The target is a ubiquinone-binding protein from Candidatus Mesenet: MIYRYEDESPLNLAVHKLFEVIISIEKYPEFIPWCAAVNIVRKSHCKIIADVIASFKGIKGKYTCEVTFNLPSIQQNCLIEVRAVQGLFKYLHNVWELTPQDENRTIVKFFIEFEFKSPLFQKMFGIAYKHAQKKIISAFKKRIYLLT

The starting design is a 93-residue minibinder: NDNFDKEEVFELFVGSAEILMKRMFAGASEEEFEEFLEEFREAYAEVVFEKGTKEGLRKELELVKEFVKENDFTPRERRELERIFRRLERVLA

Predicted starting complex, target first:
């Protein structure tokens, strides 16, 4: 079973500022509850490769992700895509779509979908995920407001 | 052709999951934890009884063993996990 979540929120924030928060993945351990560490392995034009350690109550899981994106502008949507390429996940796909409404307002669409390689982990972490997914989105919203 | 004791395999994998879940849900009451464990049992039953093959469950065992190796457990937890893994290896041989 694949776990899936999506959300759409209007924010009173310029698309460039929102993009900076989302793309600064090395800062995620500061505010994302289950993100213990992020190490940038490689960075190139509109692509980031990073090693991530997720931790929940001392239980750690590791994966490598690829982040691809286009740069934000007021004339077009910004897409930020994250895919797991190695580690715990059989499949992980996360998408941020930032749609500028004007210079100070952006509609944010968030999508995440994942499946672990181990069915045992899939069922076990699925229970934890059901209770945690709202906290992840809330953490991003709080971070965004604190940085404005 | 998948002739193995599926009930024993299920309970052994549930035993390993319970050890992990006790750490993941350490703040839960005893009653809340039992509810989470029962939810896990219901969700995992399909994996073993409906879709389980000996080869597929061997692969799962190796994934769980690697995960346990990369995490810190108490000596008591590690001994119990190793006991579970040895029994699973025999049943899934």
């Amino acid at each position: 079973m694949i776990y899936r979540y999506e959300d759409e929120s209007p924010l009173n924030l310029a698309v460039h500022k929102l993009f900076e928060v989302i793309i600064s993945i090395e800062k995620y351990p500061e505010f994302i509850p289950w993100c213990a560490a992020v190490n940038i392995v490689r960075k190139s034009h509109c692509k980031i490769i990073a090693d991530v350690i997720a931790s929940f109550k001392g239980i750690k899981g590791k994966y490598t992700c690829e982040v691809t994106f286009n740069l934000p502008s007021i004339q077009q949507n910004c897409l930020i895509e994250v895919r797991a390429v190695q580690g715990l996940f059989k499949y992980l796909h996360n998408v941020w779509e930032l749609t500028p409404q004007d210079e100070n307002r952006t509609i944010v669409k968030f999508f995440i979908e994942f499946e672990f390689k181990s069915p045992l982990f899939q069922k076990m972490f699925g229970i934890a995920y059901k209770h945690a997914q709202k906290k992840i989105i809330s953490a991003f919203k709080k971070r965004i407001y604190l940085l404005t | 052709n998948d002739n193995f004791d599926k009930e024993e395999v299920f309970e052994l994998f549930v035993g390993s999951a319970e050890i992990l879940m006790k750490r993941m849900f350490a703040g839960a009451s005893e009653e809340e934890f039992e509810e989470f464990l029962e939810e896990f049992r219901e969700a995992y039953a399909e994996v073993v009884f409906e879709k389980g093959t000996k080869e597929g469950l061997r692969k799962e065992l190796e994934l769980v063993k690697e995960f346990v190796k990369e995490n810190d457990f108490t000596p008591r937890e590690r001994r119990e996990l190793e006991r579970i893994f040895r029994r699973l290896e025999r049943v899934l041989a």

The site combines a greasy helical stretch of the target, including Leu120, Phe121, Met124 and Ile127, with neighboring strands carrying Ile53, Ile59 and Lys60. Three binder helices lie against it. Every structure here, like every gain, loss or tie, is computed rather than measured.

How does predicted binding shift, if at all, with F67L+E70Y? It shifts upward. On the binder's third helix, Leu67 keeps the old phenylalanine's contacts with target Ile59 and Phe121 but gives up Lys60 and Leu88. Glu70 only grazed the target, whereas Tyr70 rests against its Ile53, Lys60 and Lys62. The ring may supply useful nonpolar surface, though either substitution could be responsible. Both carry forward as the running best.

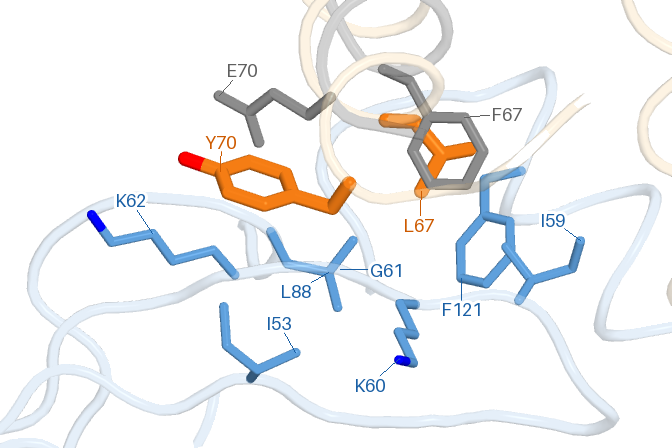
F67L+E70Y near target Ile53, Ile59, Lys60 and Phe121, with old side chains gray, new ones orange and target residues blue. Only one of the repeated predictions is pictured each time, with dashes for its possible hydrogen bonds; the text counts only contacts that most of the models share.

Would E30R+L63Y bind more weakly or more strongly than the running best? Probably neither; the predictions are roughly equal. Binder position 30, on the second helix, has no lasting target contact with either charge. On the third helix, Tyr63 meets target Lys117 and Ser118 just as leucine does, so the larger ring finds no new partner. The running best stays.

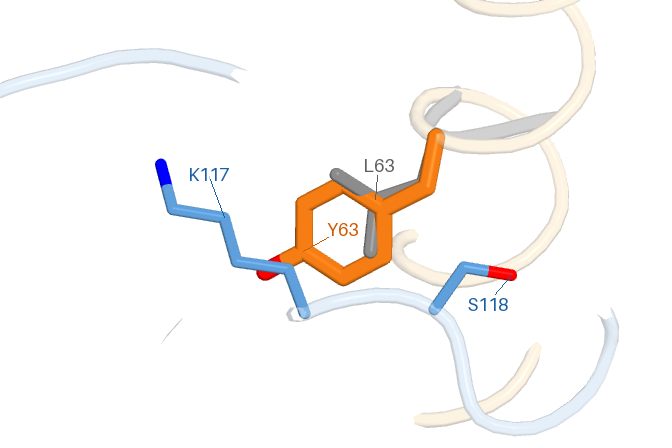
L63Y beside target Lys117 and Ser118.

Would A43K+E60M+L67D make the binder better? Probably not; it looks far worse, and no reliable complex emerges. Each substitution has a plausible cost. Methionine cannot reproduce binder Glu60's hydrogen bonds to target Ser118 and the Leu120 backbone. Aspartate brings charge to where leucine meets target Ile59 and Phe121, and Lys43 could repel target Lys123.

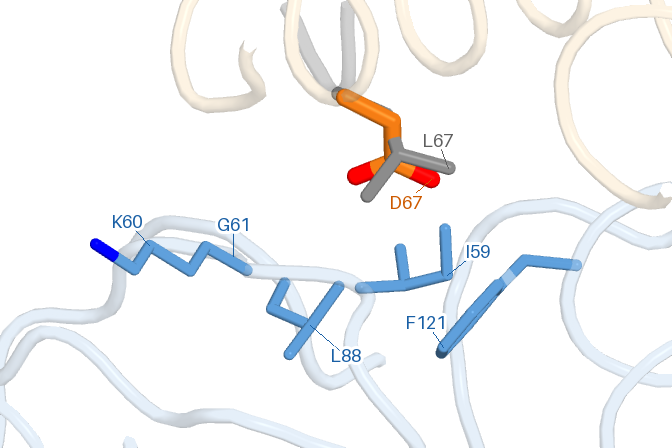
L67D laid onto the earlier design's pose, near target Ile59, Leu88 and Phe121.

Does E38Q+N71Q move predicted binding? It doesn't. Binder position 38 stays clear of the target. In the loop after the third helix, Gln71 does what asparagine does, leaning on target Ile59 and Lys60 and hydrogen bonding to the Lys60 backbone. A slightly longer amide seems to fit, but the mutant is not kept.

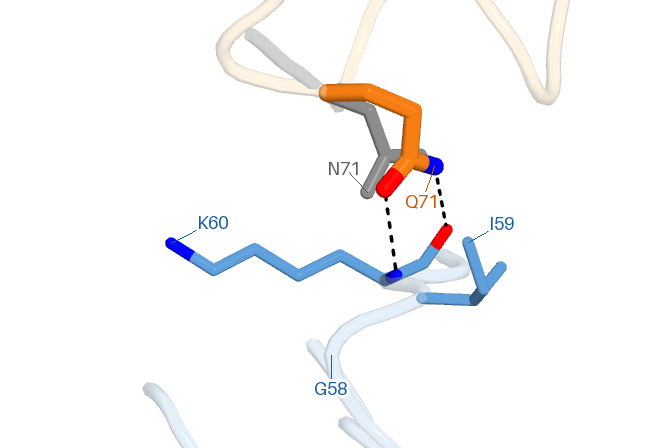
N71Q beside target Gly58, Ile59 and Lys60.

Is L63Y+E66N expected to bind more weakly or more strongly? More weakly, most likely. Binder Tyr63 now reaches target Phe121 as well as Lys117 and Ser118, while position 66 makes no steady contact before or after. The contacts don't explain the drop. Since L63Y was tolerated earlier, suspicion falls on Asn66, as asparagine is a poor helix former.

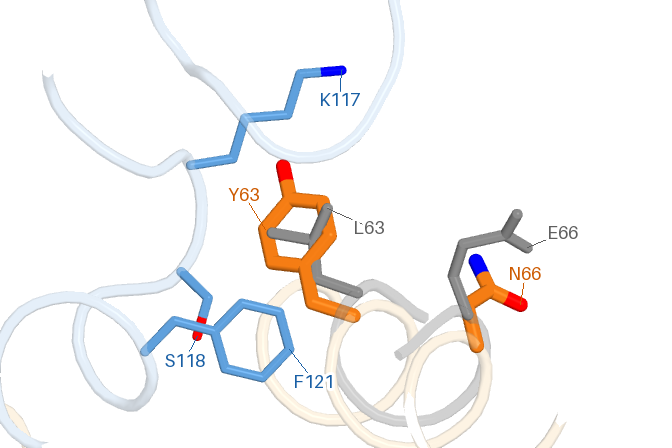
L63Y+E66N with target Lys117, Ser118 and Phe121.

Would L20V+M21F+F40L improve the binder? Probably not; the prediction is far worse, with no dependable docking arrangement. Leu20 and Met21 on the binder's first helix and Phe40 on its second all press on target Met124. The replacements are still hydrophobic, but they reshape this whole pocket at once, which suggests that fit matters as well as greasiness.

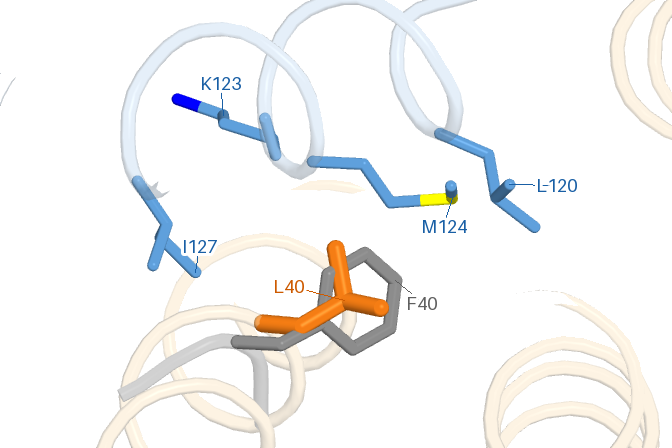
F40L laid onto the earlier design's pose, near target Leu120, Lys123, Met124 and Ile127.

Which way does F25Y+F36K+L81F shift predicted binding? Upward. Binder Phe25 sat against target Ile127 and Ala128, and Phe36 against Ile127 and His131. Their more polar replacements only brush this edge, and position 81 on the fourth helix stays off the interface. Elsewhere, binder Arg23 picks up target Gly58 and binder Leu63 picks up Phe121. The gain has no clear explanation in the contacts, though the binder may seat itself differently. All three substitutions join the running best.

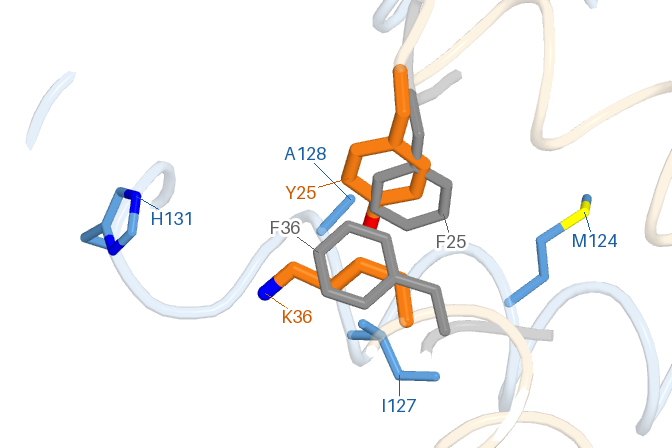
F25Y+F36K near target Ile127, Ala128 and His131.

Would F40L+N71D bind more weakly or more strongly than this running best? Much more weakly, by prediction. Binder Asp71 keeps the hydrogen bond to the target's Lys60 backbone. Leu40 still touches target Leu120 and Lys123 but, unlike phenylalanine, misses Met124. Binder Phe13 and Ala17 also lose target Leu120, and Met21 loses Met124. The smaller side chain may unsettle the central packing, although the new charge at 71 could contribute.

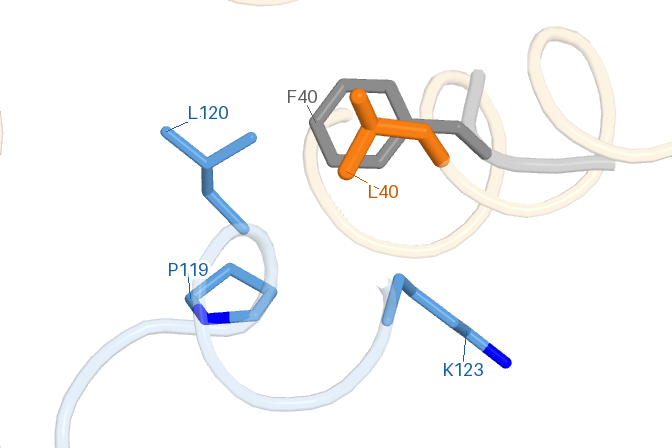
F40L with the old binder laid onto the new pose, near target Pro119, Leu120 and Lys123.

Would E39G+L67M make a better binder? Probably not; it looks worse. Glycine removes binder Glu39's contact with target Ile127 and may loosen the second helix. Met67 keeps target Phe121 but trades Ile59 for Gly61 and Phe125. Again, the binder's Phe13, Ala17 and Met21 lose their partners, so the new contacts may just reflect a less favorable seating.

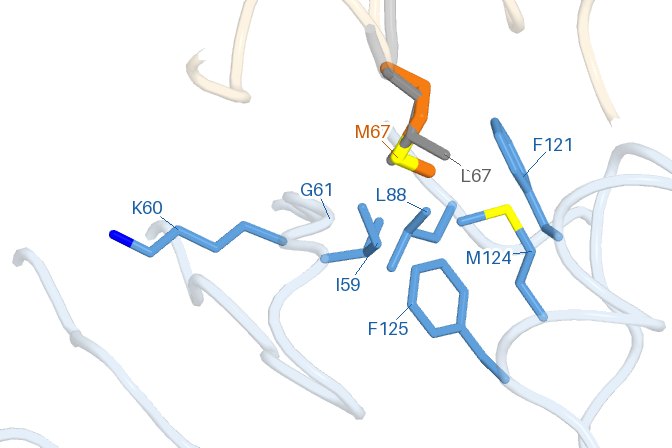
L67M among target Ile59, Gly61, Phe121 and Phe125.

What does A17V+R23K+E39I do to predicted binding? It lowers it sharply. On the binder's first helix, Val17 only skims target Leu120, where alanine sat snugly, and Lys23 keeps target Ile59 but drops arginine's contact with Gly58. Ile39 swaps target Ile127 for Lys123. A branched side chain may be awkward at 17, but the three effects cannot be separated.

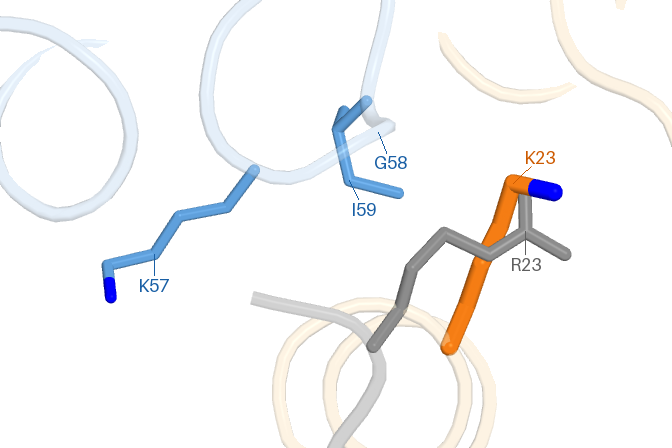
R23K beside target Lys57, Gly58 and Ile59.

Should E39D+A43E bind more weakly or more strongly? Probably neither; it is predicted to be about level. The shorter Asp39 loses target Ile127, so that contact appears dispensable. Binder Glu43 lies against target Lys123 as alanine does, and an acid beside a lysine is reasonable chemistry, but it brings no evident gain. The running best is unchanged.

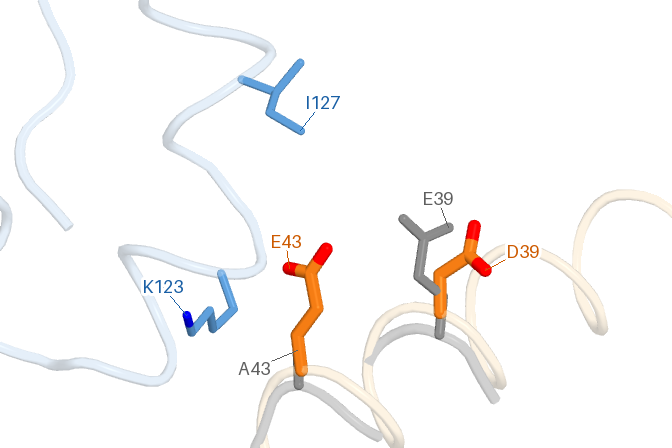
E39D+A43E near target Lys123 and Ile127.

Would V64L+Y70E+N71Q be an improvement? Probably not; it looks unchanged and is not kept. Binder Leu64, like valine, only grazes target Leu120 and Phe121, and Gln71 again preserves the backbone hydrogen bond. Returning position 70 to glutamate gives up the ring's contacts with target Ile53 and Lys60 but makes a salt bridge to Lys62. One interaction may offset the other, so the tyrosine does not look essential.

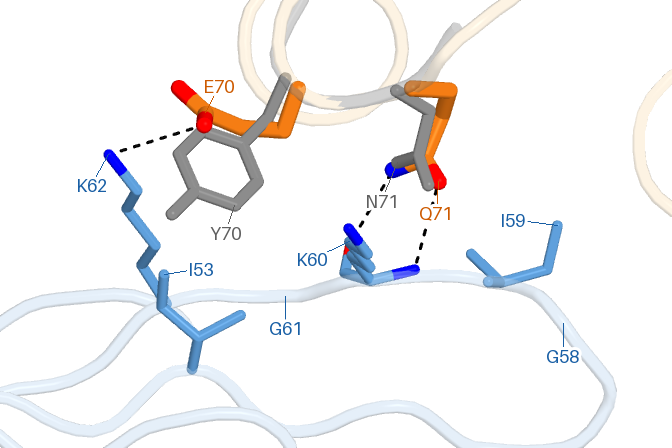
Y70E+N71Q beside target Ile53, Ile59, Lys60 and Lys62.

How does predicted binding respond to M21W+R23N+E39I? It falls a long way. Binder Met21 touches target Met124, but the bulky, rigid Trp21 finds no steady partner. Asn23 is much shorter than arginine and makes only glancing contact with target Lys57 and Ile59, while Ile39 again turns to Lys123. Binder Glu60 also loses its hydrogen bond to the target's Leu120 backbone, hinting that the disruption spreads.

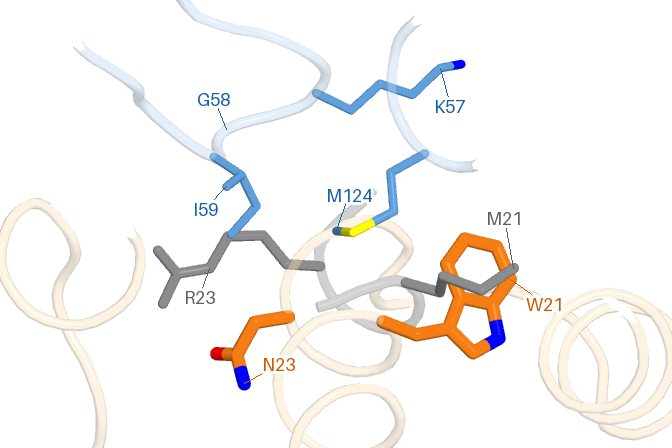
M21W+R23N near target Lys57, Ile59 and Met124.

Would A43Y+N71Y bind more weakly or more strongly? Far more weakly, most likely, and the model settles on no trustworthy pose. Binder Ala43 sits against target Lys123, and Asn71 against the Lys60 backbone. Both positions have tolerated longer, flexible polar side chains, so a stiff aromatic ring may be too much for one or both.

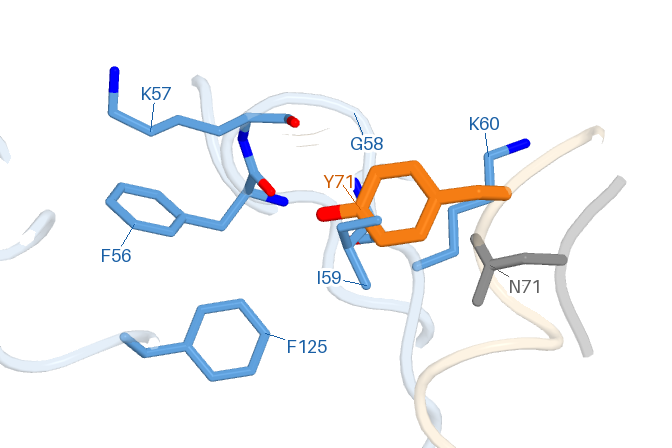
N71Y laid onto the earlier design's pose, near target Gly58, Ile59 and Lys60.

Does F13W+L20Q make the binder better? Probably not; it looks far worse. Binder Trp13 loses phenylalanine's contact with target Leu120, and Gln20 leaves target Met124 to just brush Ile59. The binder's Ala17 also lets go of Leu120, and its Met21 and Met24 of Met124. An oversized ring and a polar amide plausibly pry the first helix off this greasy patch.

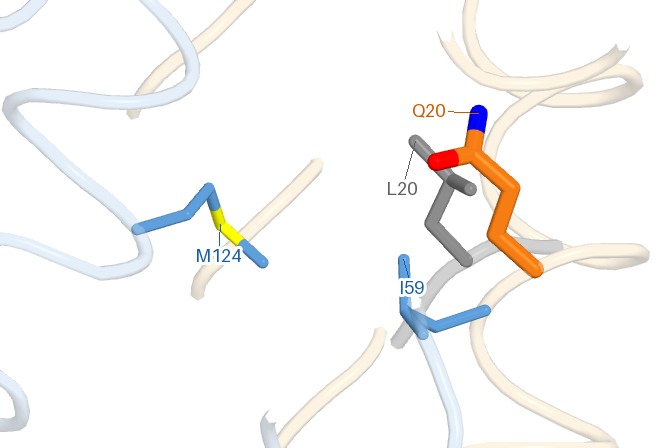
L20Q near target Ile59 and Met124.

Where does L20A+Y25I+F40Y take predicted binding? Steeply downward. Binder Ala20 scarcely reaches target Met124, and Ile25 loses tyrosine's light touch on target Ile127 and Ala128. Tyr40 retains phenylalanine's partners, target Leu120, Lys123 and Met124, but adds a hydroxyl to a largely nonpolar spot. That, or a gap left at 20, might explain why binder Phe13, Ala17 and Met21 disengage.

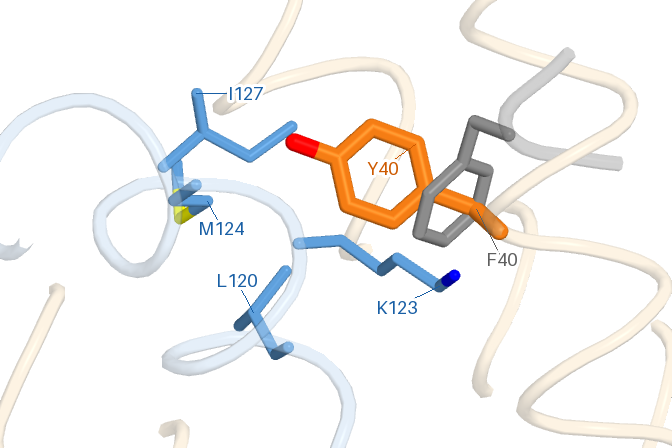
F40Y among target Leu120, Lys123, Met124 and Ile127.

Is L20F+E39I+E60Q predicted to bind more weakly or more strongly? More weakly. Binder Phe20 keeps target Met124 and adds Ile59 and Leu120, but Phe13, Ala17 and Met21 lose their contacts. Ile39 once more trades target Ile127 for Lys123. Gln60 hydrogen bonds to the target's Lys117 backbone instead of Ser118 and the Leu120 backbone. Those groups sit at the start of a helix, where glutamate's negative charge probably suits them better.

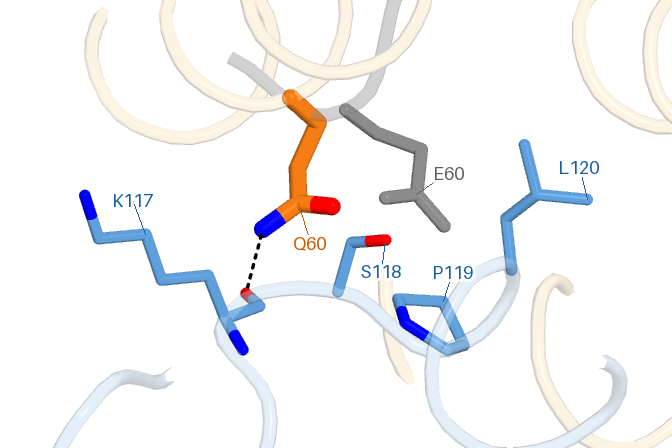
E60Q beside target Lys117, Ser118, Pro119 and Leu120.

The best design overall carries F25Y+F36K+F67L+E70Y+L81F. It is predicted to bind far better than the start, with a confidently modelled interface: NDNFDKEEVFELFVGSAEILMKRMYAGASEEEFEEKLEEFREAYAEVVFEKGTKEGLRKELELVKELVKYNDFTPRERREFERIFRRLERVLA

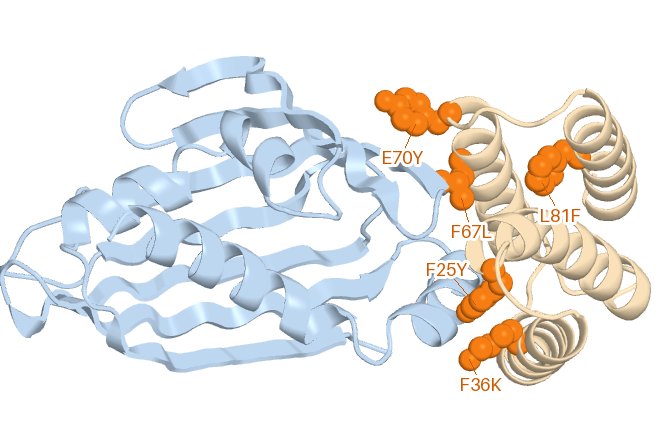
The final complex, with the target pale blue, the binder pale orange and side chains that differ from the start as orange spheres.

So what does this target want? The predictions favor a closely fitted hydrophobic surface around its Leu120 and Met124. On the binder, that means Phe13, a small Ala17 and Tyr44 against the former, Leu20, Met21 and Met24 against the latter, and Phe40 bridging both. Every mutant that alters 13, 17, 20, 21 or 40 is predicted to lose ground, though each carries other substitutions too.

Around that core, the predictions favor glutamate at binder position 60 to hydrogen bond with target Ser118 and the Leu120 backbone, and leucine at 67 against target Ile59 and Phe121. Binder Arg23 lies along target Gly58 and Ile59, and either asparagine or glutamine at 71 serves the Lys60 backbone. The rim looks more forgiving, accepting polar residues at binder positions 25 and 36, either acid at 39, alanine or glutamate at 43, and tyrosine or glutamate at 70.

The changes to avoid, on this computed evidence, are shrinking or enlarging the core side chains, putting polar groups among them, removing the acid at 39 or 60, and forcing aromatic rings into 43 and 71.